# Editing a minibinder against Pseudomonas HicB

The target is the Pseudomonas protein HicB, annotated as a pilus assembly protein. The sequence used here may be a single domain of it.

Target sequence: MNNRHRKIWEAIYHTPTSATVVFADIEALVVHLGGQVLERQGSRVKLVLREAQWRCHRPHPGKEAKKYQVEEAREFFQRAGVEL

The binder is a helical miniprotein of 69 residues.

Starting design: GISDEAFSRMEEFAHRQRRILKRLPSPRVRRIIRRRLIRMARANRATREDYENFRDRIFGEGEPDDYNQ

Co-folded model of the target and the binder:
């Protein structure tokens, strides 16, 4: 397990929900875990990991995921059955 | 189709409705949220695919309402 990916995971699960998680870091973590990032129209993406899917958008402007997106990422990992 | 801004609004809306439903899981609340979702989807010109995605996110897989009946 890459130390950077573990730090990203820990940031996603930090309580209270962080406003500083970079959305691209969530994407990188998904790919590291064996998933895919599928680009759709505009800023939309579909993240796929095992049997789980998460349709969302890359934030704009800025690079930080919204707090609700960080919470959605936790649910996505739970649906995928993945833990670090 | 649905704009990026509308998608973002629907995304945040769906998240809020799921939190409400987790706290207040009743048939009445499900009906209220279903009505809100349909209005929100119509106002934002969501595709049927987008609507079904947000519906499933809020309610989970189970008893989908029949949108065409």
């Amino acid at each position: 397990m890459n130390n950077r990916h573990r730090k990203i995971w820990e940031a996603i699960y930090h309580t209270p929900t962080s406003a500083t998680v970079v959305f691209a870091d969530i994407e990188a973590l998904v790919v590291h875990l064996g998933g895919q990032v599928l680009e759709r129209q505009g800023s939309r993406v579909k993240l796929v990991l095992r049997e789980a899917q998460w349709r969302c958008h890359r934030p704009h402007p800025g690079k930080e995921a919204k707090k609700y997106q960080v919470e959605e990422a936790r649910e996505f990992f739970q649906r995928a059955g993945v833990e670090l | 189709g649905i704009s990026d801004e509308a998608f973002s609004r629907m995304e945040e809306f769906a998240h809020r409705q799921r939190r409400i439903l987790k706290r207040l899981p009743s048939p009445r609340v499900r009906r209220i949220i279903r009505r809100r979702l349909i209005r929100m989807a119509r106002a934002n010109r969501a595709t049927r695919e987008d609507y079904e995605n947000f519906r499933d996110r809020i309610f989970g897989e189970g008893e989908p309402d029949d949108y065409n009946q």

The site combines strands carrying Arg44, Arg55, Cys56 and His57 with a helical surface carrying Tyr68, Glu72, Glu75 and Arg79, so it presents both basic and acidic patches. The starting binder meets it mainly through helices 1 and 3. Every structure and binding outcome described here comes from computation rather than experiment. Each design is compared with its parent, the best design up to that point.

## Design 1: K22R

The binder with K22R is predicted to match the parent. Lys22, in binder helix 1, forms a salt bridge with target Glu75, and arginine keeps it, so either positive side chain appears to serve. Binder Arg57 loses its bridge to target Glu72 at no evident net cost. The starting design remains the parent.

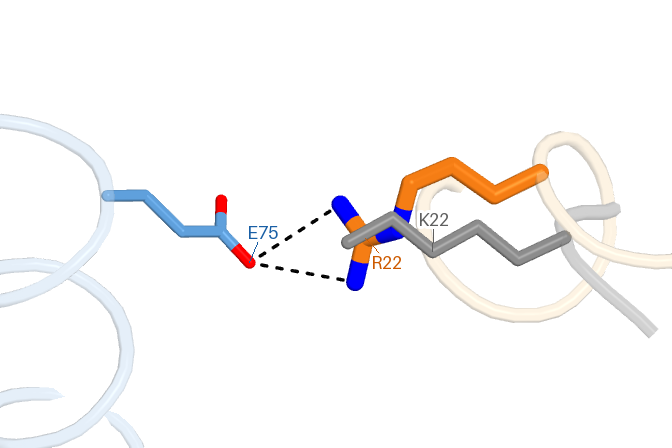
K22R beside target Glu75, with the old side chain in gray, the new one in orange and the target in blue. In every panel, a dashed line is a polar contact in that particular model; some don't hold up in repeat predictions, and the text doesn't count them.

## Design 2: F7R

If the binder takes on F7R, its engagement with the target is expected to be severely impaired. Phe7, in binder helix 1, lies against target Arg44, Arg55 and Cys56. An aromatic ring can rest along arginine side chains, whereas another arginine probably repels them. The variant has no reliable placement on the target and is dropped.

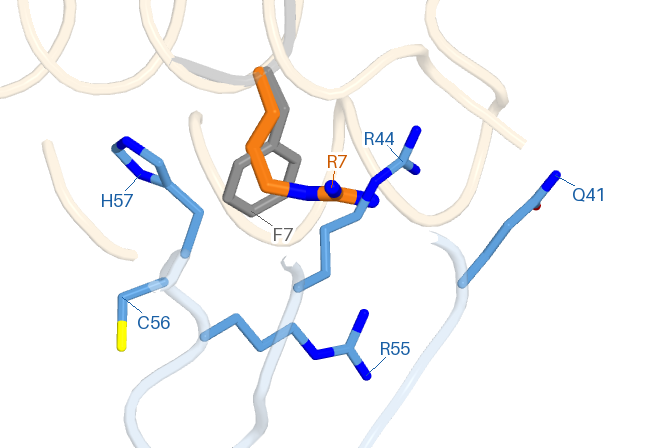
F7R laid onto the parent's pose, with target Arg44, Arg55 and Cys56.

## Design 3: D4F

Predicted binding strength for the D4F variant is lower than for the parent. Asp4, early in binder helix 1, touches target Gly42, hydrogen-bonds to the backbone and side chain of Ser43, and pairs with Arg44. Phenylalanine cannot supply those polar contacts, which may be why no dependable complex emerges. Asp4 stays.

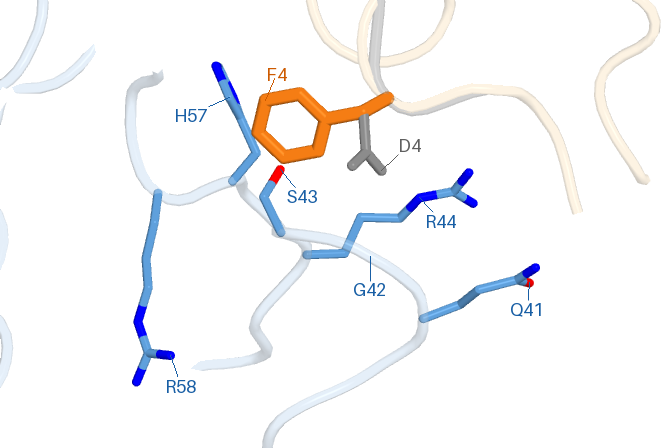
D4F laid onto the parent's pose, with target Gly42, Ser43 and Arg44.

## Design 4: D4V+E49Q

With D4V+E49Q in place, the binder is predicted to bind far worse. Valine removes the carboxylate that engages target Ser43 and Arg44, while glutamine neutralizes Glu49 of binder helix 3, the salt-bridge partner of target Arg55. The variant's position is uncertain, and this design cannot apportion the loss between the edits. The pair is set aside.

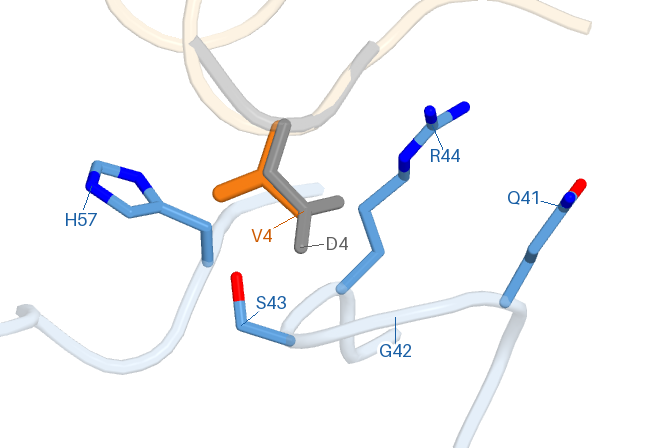
D4V laid onto the parent's pose, near target Gly42, Ser43 and Arg44.

## Design 5: F7K+E49Y

The binder with F7K+E49Y is computed to underperform the parent by a wide margin. Lysine replaces the ring beside target Arg44 and Arg55 with a positive charge, and tyrosine removes the acid paired with Arg55. No convincing pose results. The resemblance to F7R suggests trouble at binder position 7, although E49Y may contribute. Neither edit is kept.

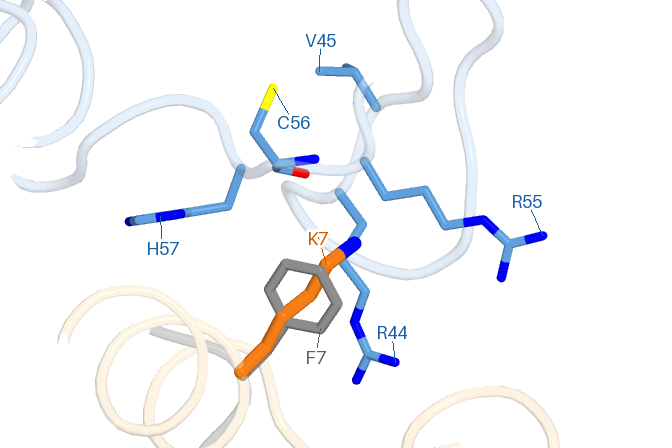
F7K laid onto the parent's pose, with target Arg44, Arg55 and Cys56.

## Design 6: H15Y+R57F

If the binder takes on H15Y+R57F, its modelled engagement is impaired. His15, in binder helix 1, rests on target Tyr68 and Glu71 and hydrogen-bonds to Glu71 and Glu72. Arg57, in binder helix 3, bonds to the backbone of target Arg55 and pairs with Glu72. Two neutral aromatics probably suit this acidic patch less well, but the variant cannot be placed reliably and neither edit is isolated. The parent stands.

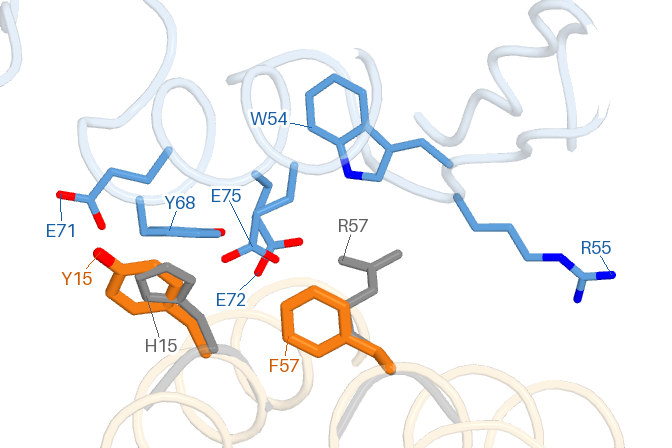
H15Y+R57F laid onto the parent's pose, with target Arg55, Tyr68, Glu71 and Glu72.

## Design 7: R45G

Computed binding strength for the R45G variant is about level with the parent's. Position 45 lies in a binder loop, where neither arginine nor glycine makes lasting contact with the target. The bridge from binder Glu49 to target Arg55 disappears, hinting that it is dispensable. The parent is unchanged.

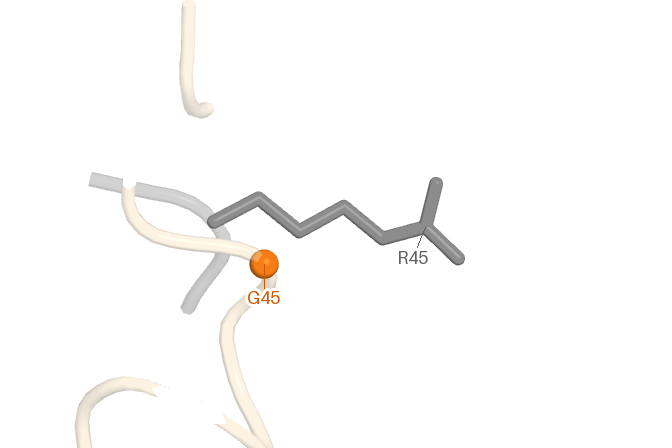
R45G, with no target residue close enough to be drawn.

## Design 8: K22R+N53W

With K22R+N53W in place, the binder is predicted to bind better. Asn53, in binder helix 3, touches only target Arg55, whereas tryptophan spreads across target Gln53, Trp54 and Arg55. Binder Arg22 keeps the bridge to target Glu75. Since K22R alone is neutral, the gain probably comes from the broad indole ring covering more of the strand.

The gain comes even though binder Arg57 loses its hydrogen bond to the target Arg55 backbone and approaches the like charge of target Arg79. Both edits are carried into the new parent.

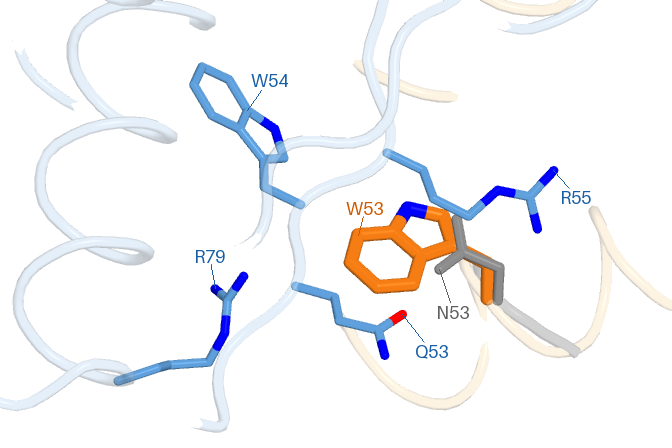
N53W with target Gln53, Trp54, Arg55 and Arg79.

## Design 9: E11W

The binder with E11W is predicted to fall far short of the parent. Glu11, in binder helix 1, sits against target Cys56 and Tyr68 and hydrogen-bonds to Tyr68 and to both the backbone and side chain of His57. Tryptophan is bulkier and cannot accept these bonds, a likely reason the variant finds no clear binding mode. Glu11 stays.

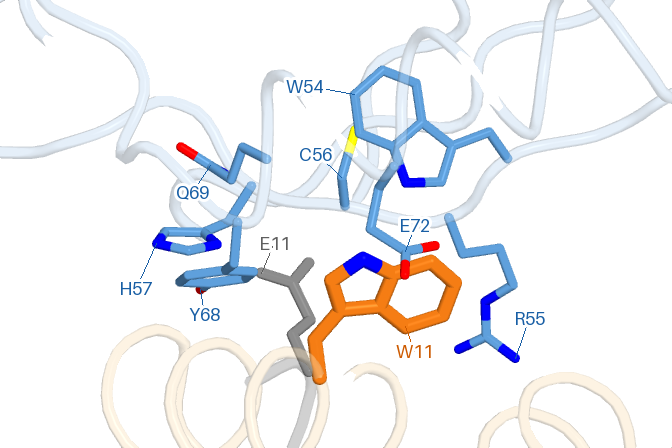
E11W laid onto the parent's pose, with target Cys56, His57 and Tyr68.

## Design 10: R57P

If the binder takes on R57P, its engagement is expected to weaken. In this parent, binder Arg57 lies against target Arg79. Proline removes that like-charge pairing but makes no steady contact of its own, and it may distort helix 3. The binder shifts: its Ile2 and Asp4 lose hydrogen bonds to target Arg44 and Ser43, respectively. New contacts, including a bridge from binder Arg19 to target Glu75, apparently do not compensate. The edit is dropped.

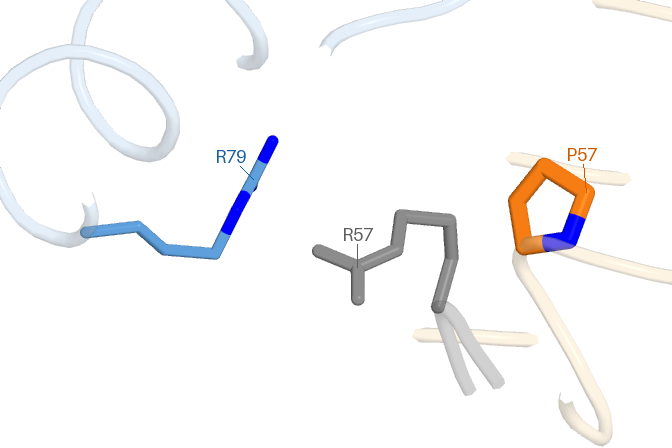
R57P beside target Arg79.

## Design 11: E11L

Predicted binding strength for the E11L variant is far lower than for the parent. Leucine is close to glutamate in size but cannot hydrogen-bond to target His57 or Tyr68, and the complex is poorly defined. Together with E11W, this points to the loss of the carboxylate rather than bulk alone. Binder Glu11 is retained.

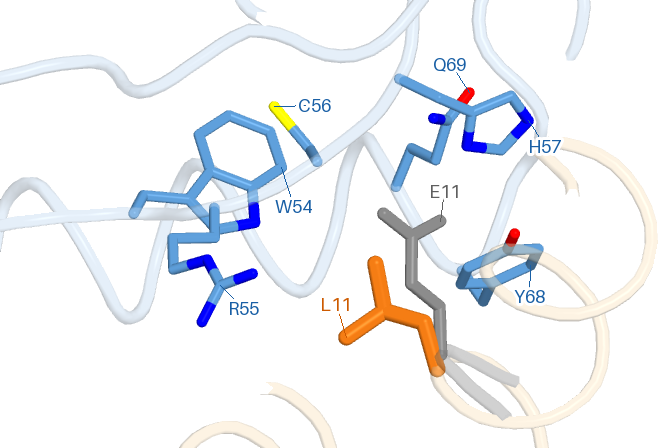
E11L laid onto the parent's pose, near target Cys56, His57 and Tyr68.

## Design 12: E49Q

With E49Q in place, the binder is computed to bind better. Binder Glu49 leans on target Arg55 and forms a salt bridge with it, while glutamine only grazes target Gln41. The pose shifts, and binder Ile2 and Asp4 give up their hydrogen bonds to target Arg44 and Ser43. Binder Phe7 gains packing against target His57, as does binder Arg22 against target Glu75, though binder Arg18 nears the positive target Arg79.

Binder Trp53 now lies across target Arg40, Arg44, Val45, Lys46 and Arg55. Releasing the salt bridge may let helix 3 settle into a better fit. The result also casts suspicion on D4V in design 4, although that parent differs. E49Q joins K22R+N53W in the new parent.

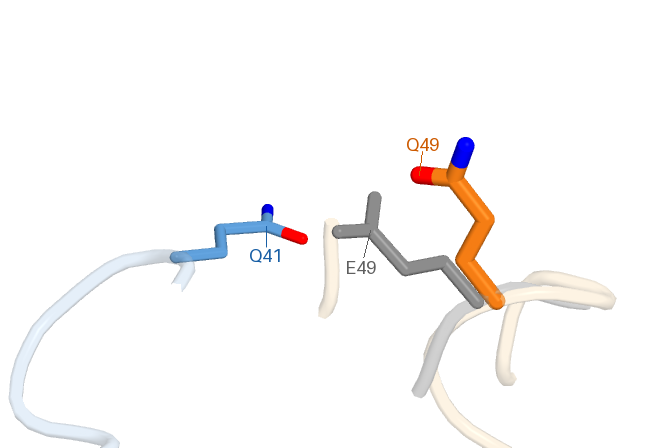
E49Q near target Gln41, with the old binder laid onto the new pose.

## Design 13: W53V

The binder with W53V is predicted to underperform the parent badly. Of the target strand surface that tryptophan covers, valine reaches only Arg55. The binder moves, recovering some earlier contacts near its N-terminus while its Asp56 stops packing against target Arg55. Hydrophobicity without the ring's breadth seems insufficient, and binder Trp53 stays.

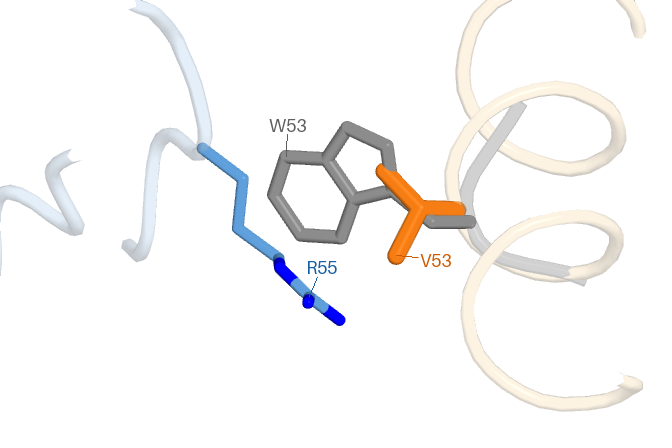
W53V beside target Arg55, with the old binder laid onto the new pose.

## Design 14: D50E

If the binder takes on D50E, its modelled engagement is greatly impaired. Asp50, in binder helix 3, forms a salt bridge with target Arg44. Glutamate keeps the charge and adds just one methylene, yet the variant has no trustworthy pose. The bridge may depend on the shorter reach of aspartate, which is retained.

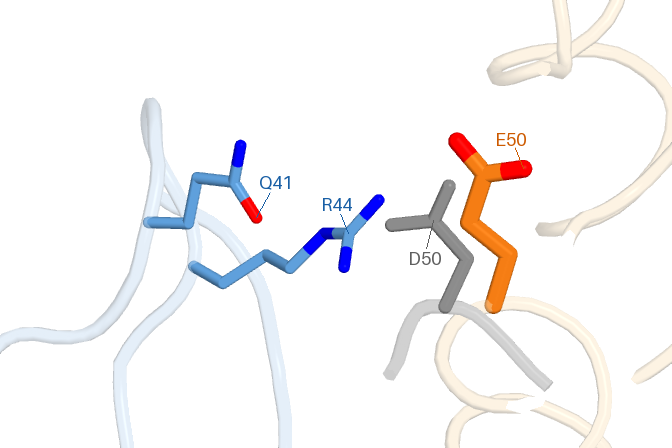
D50E with target Gln41 and Arg44.

## Design 15: R22M+R57Y

Expected binding strength for the R22M+R57Y variant is far below the parent's. Binder Arg22 pairs with target Glu75. In this parent, binder Arg57 pairs with target Glu72, lies against target Arg55 and bonds to its backbone. Removing both positive charges plausibly loosens the hold on the acidic patch, but the placement is unreliable and the separate effects are unknown. Both edits are dropped.

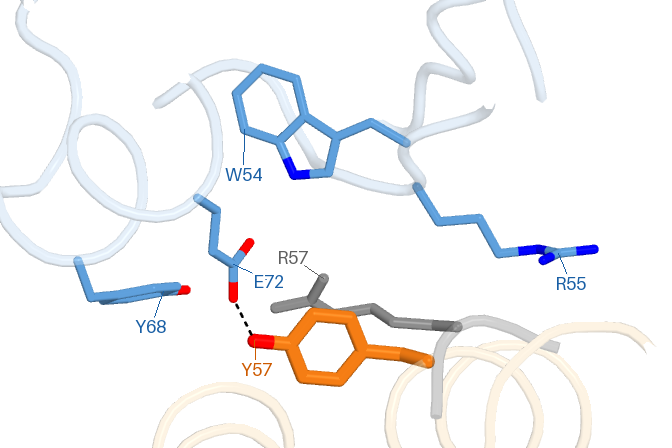
R57Y with target Trp54, Arg55, Tyr68 and Glu72.

## Design 16: W53N+E61Y

With W53N+E61Y in place, the binder is predicted to bind much worse. Asparagine shrinks the footprint of binder position 53 to target Arg55 alone. Glu61, in a binder loop, bridges to target Lys46 and Arg55, whereas tyrosine merely brushes target Gln53 and Arg79. The pose shifts much as it does with W53V, which fits a role for the lost ring, but the lost bridges may matter too. The parent stands.

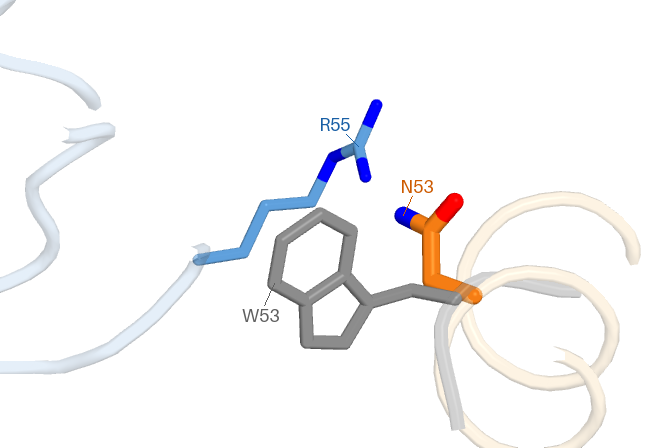
W53N beside target Arg55, with the old binder laid onto the new pose.

## Design 17: R45G

The binder with R45G is predicted to outbind the parent. Neither residue at this binder loop position holds a target contact, and binder His15 loses its hydrogen bond to target Glu72, so the contacts do not explain the gain. The same edit is neutral in design 7, suggesting that its effect depends on the other edits or the shifted pose. It is carried forward.

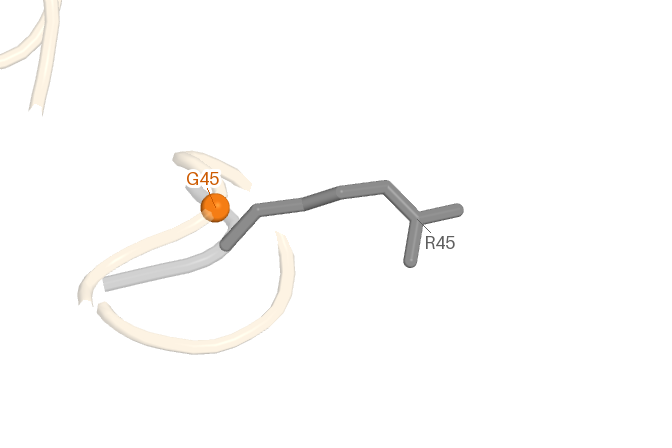
R45G, with no target residue within drawing range.

## Design 18: W53E

If the binder takes on W53E, its engagement is expected to drop sharply. Binder Trp53 covers target Arg40, Arg44, Val45 and Arg55. An acid might seem suited to those arginines, but glutamate only rests against Arg55, without a salt bridge. The pose changes, and binder Asp50 loses its bridge to target Arg44. Opposite charge apparently cannot replace a broad ring here, and the edit is dropped.

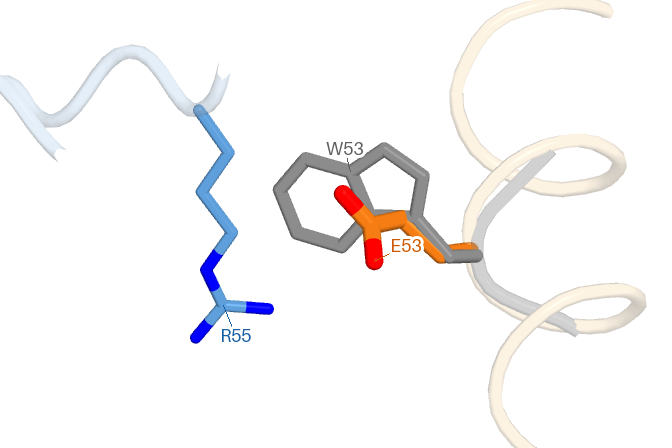
W53E beside target Arg55, with the old binder laid onto the new pose.

## Design 19: R57K

Modelled binding strength for the R57K variant is lower than for the parent. Lysine keeps arginine's contacts with target Arg55 and Glu72, so the local contacts do not explain the loss. Elsewhere, binder Glu11 gains hydrogen bonds to target His57, but bridges break between binder Arg18 and target Glu72 and between binder Asp56 and target Arg55. Arginine's wider guanidinium group may support this surrounding network better, and it stays.

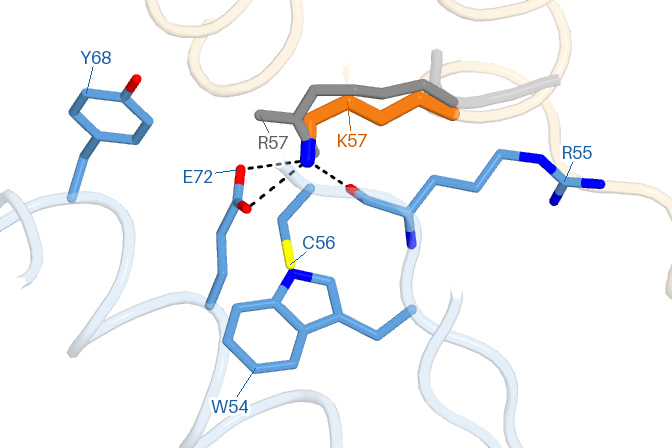
R57K with target Arg55, Tyr68 and Glu72.

## The best design: K22R+R45G+E49Q+N53W

Design 17 is the best overall. It is predicted to bind far better than the starting design, and its interface is modelled with confidence.

Final sequence: GISDEAFSRMEEFAHRQRRILRRLPSPRVRRIIRRRLIRMARANGATRQDYEWFRDRIFGEGEPDDYNQ

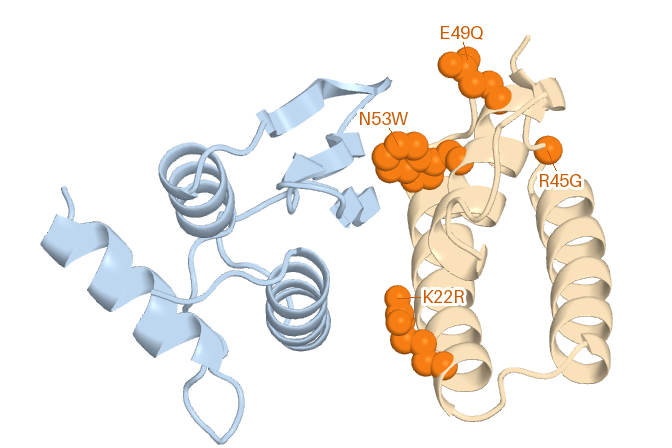
The whole final complex, with the target in pale blue, the binder in pale orange and the side chains that differ from the start as orange spheres.

## What this target wants from a binder

On the target's basic strands, the predictions favor aromatic rings supported by acids. Binder Trp53 covers target Arg40, Arg44, Val45 and Arg55, and binder Phe7 lies against target Arg44 and His57. Binder Asp50 pairs with target Arg44, while binder Asp56 and Glu61 pair with target Arg55.

On the target's helical surface, they favor arginines at binder positions 18, 22 and 57 facing target Glu72 and Glu75, although lysine serves equally at 22 in the starting design. Binder position 11 appears to need a hydrogen-bond acceptor such as glutamate beside target His57 and Tyr68, with binder His15 also resting on that tyrosine. Away from the main contacts, binder Gln49 and Gly45 are favored in the Trp53 background.

The predictions argue against a positive charge at binder position 7, a hydrophobic residue at 11, a small or acidic one at 53, and proline at 57. Even the charge-preserving edits D50E and R57K lower predicted binding, so side-chain length and shape deserve as much attention as charge.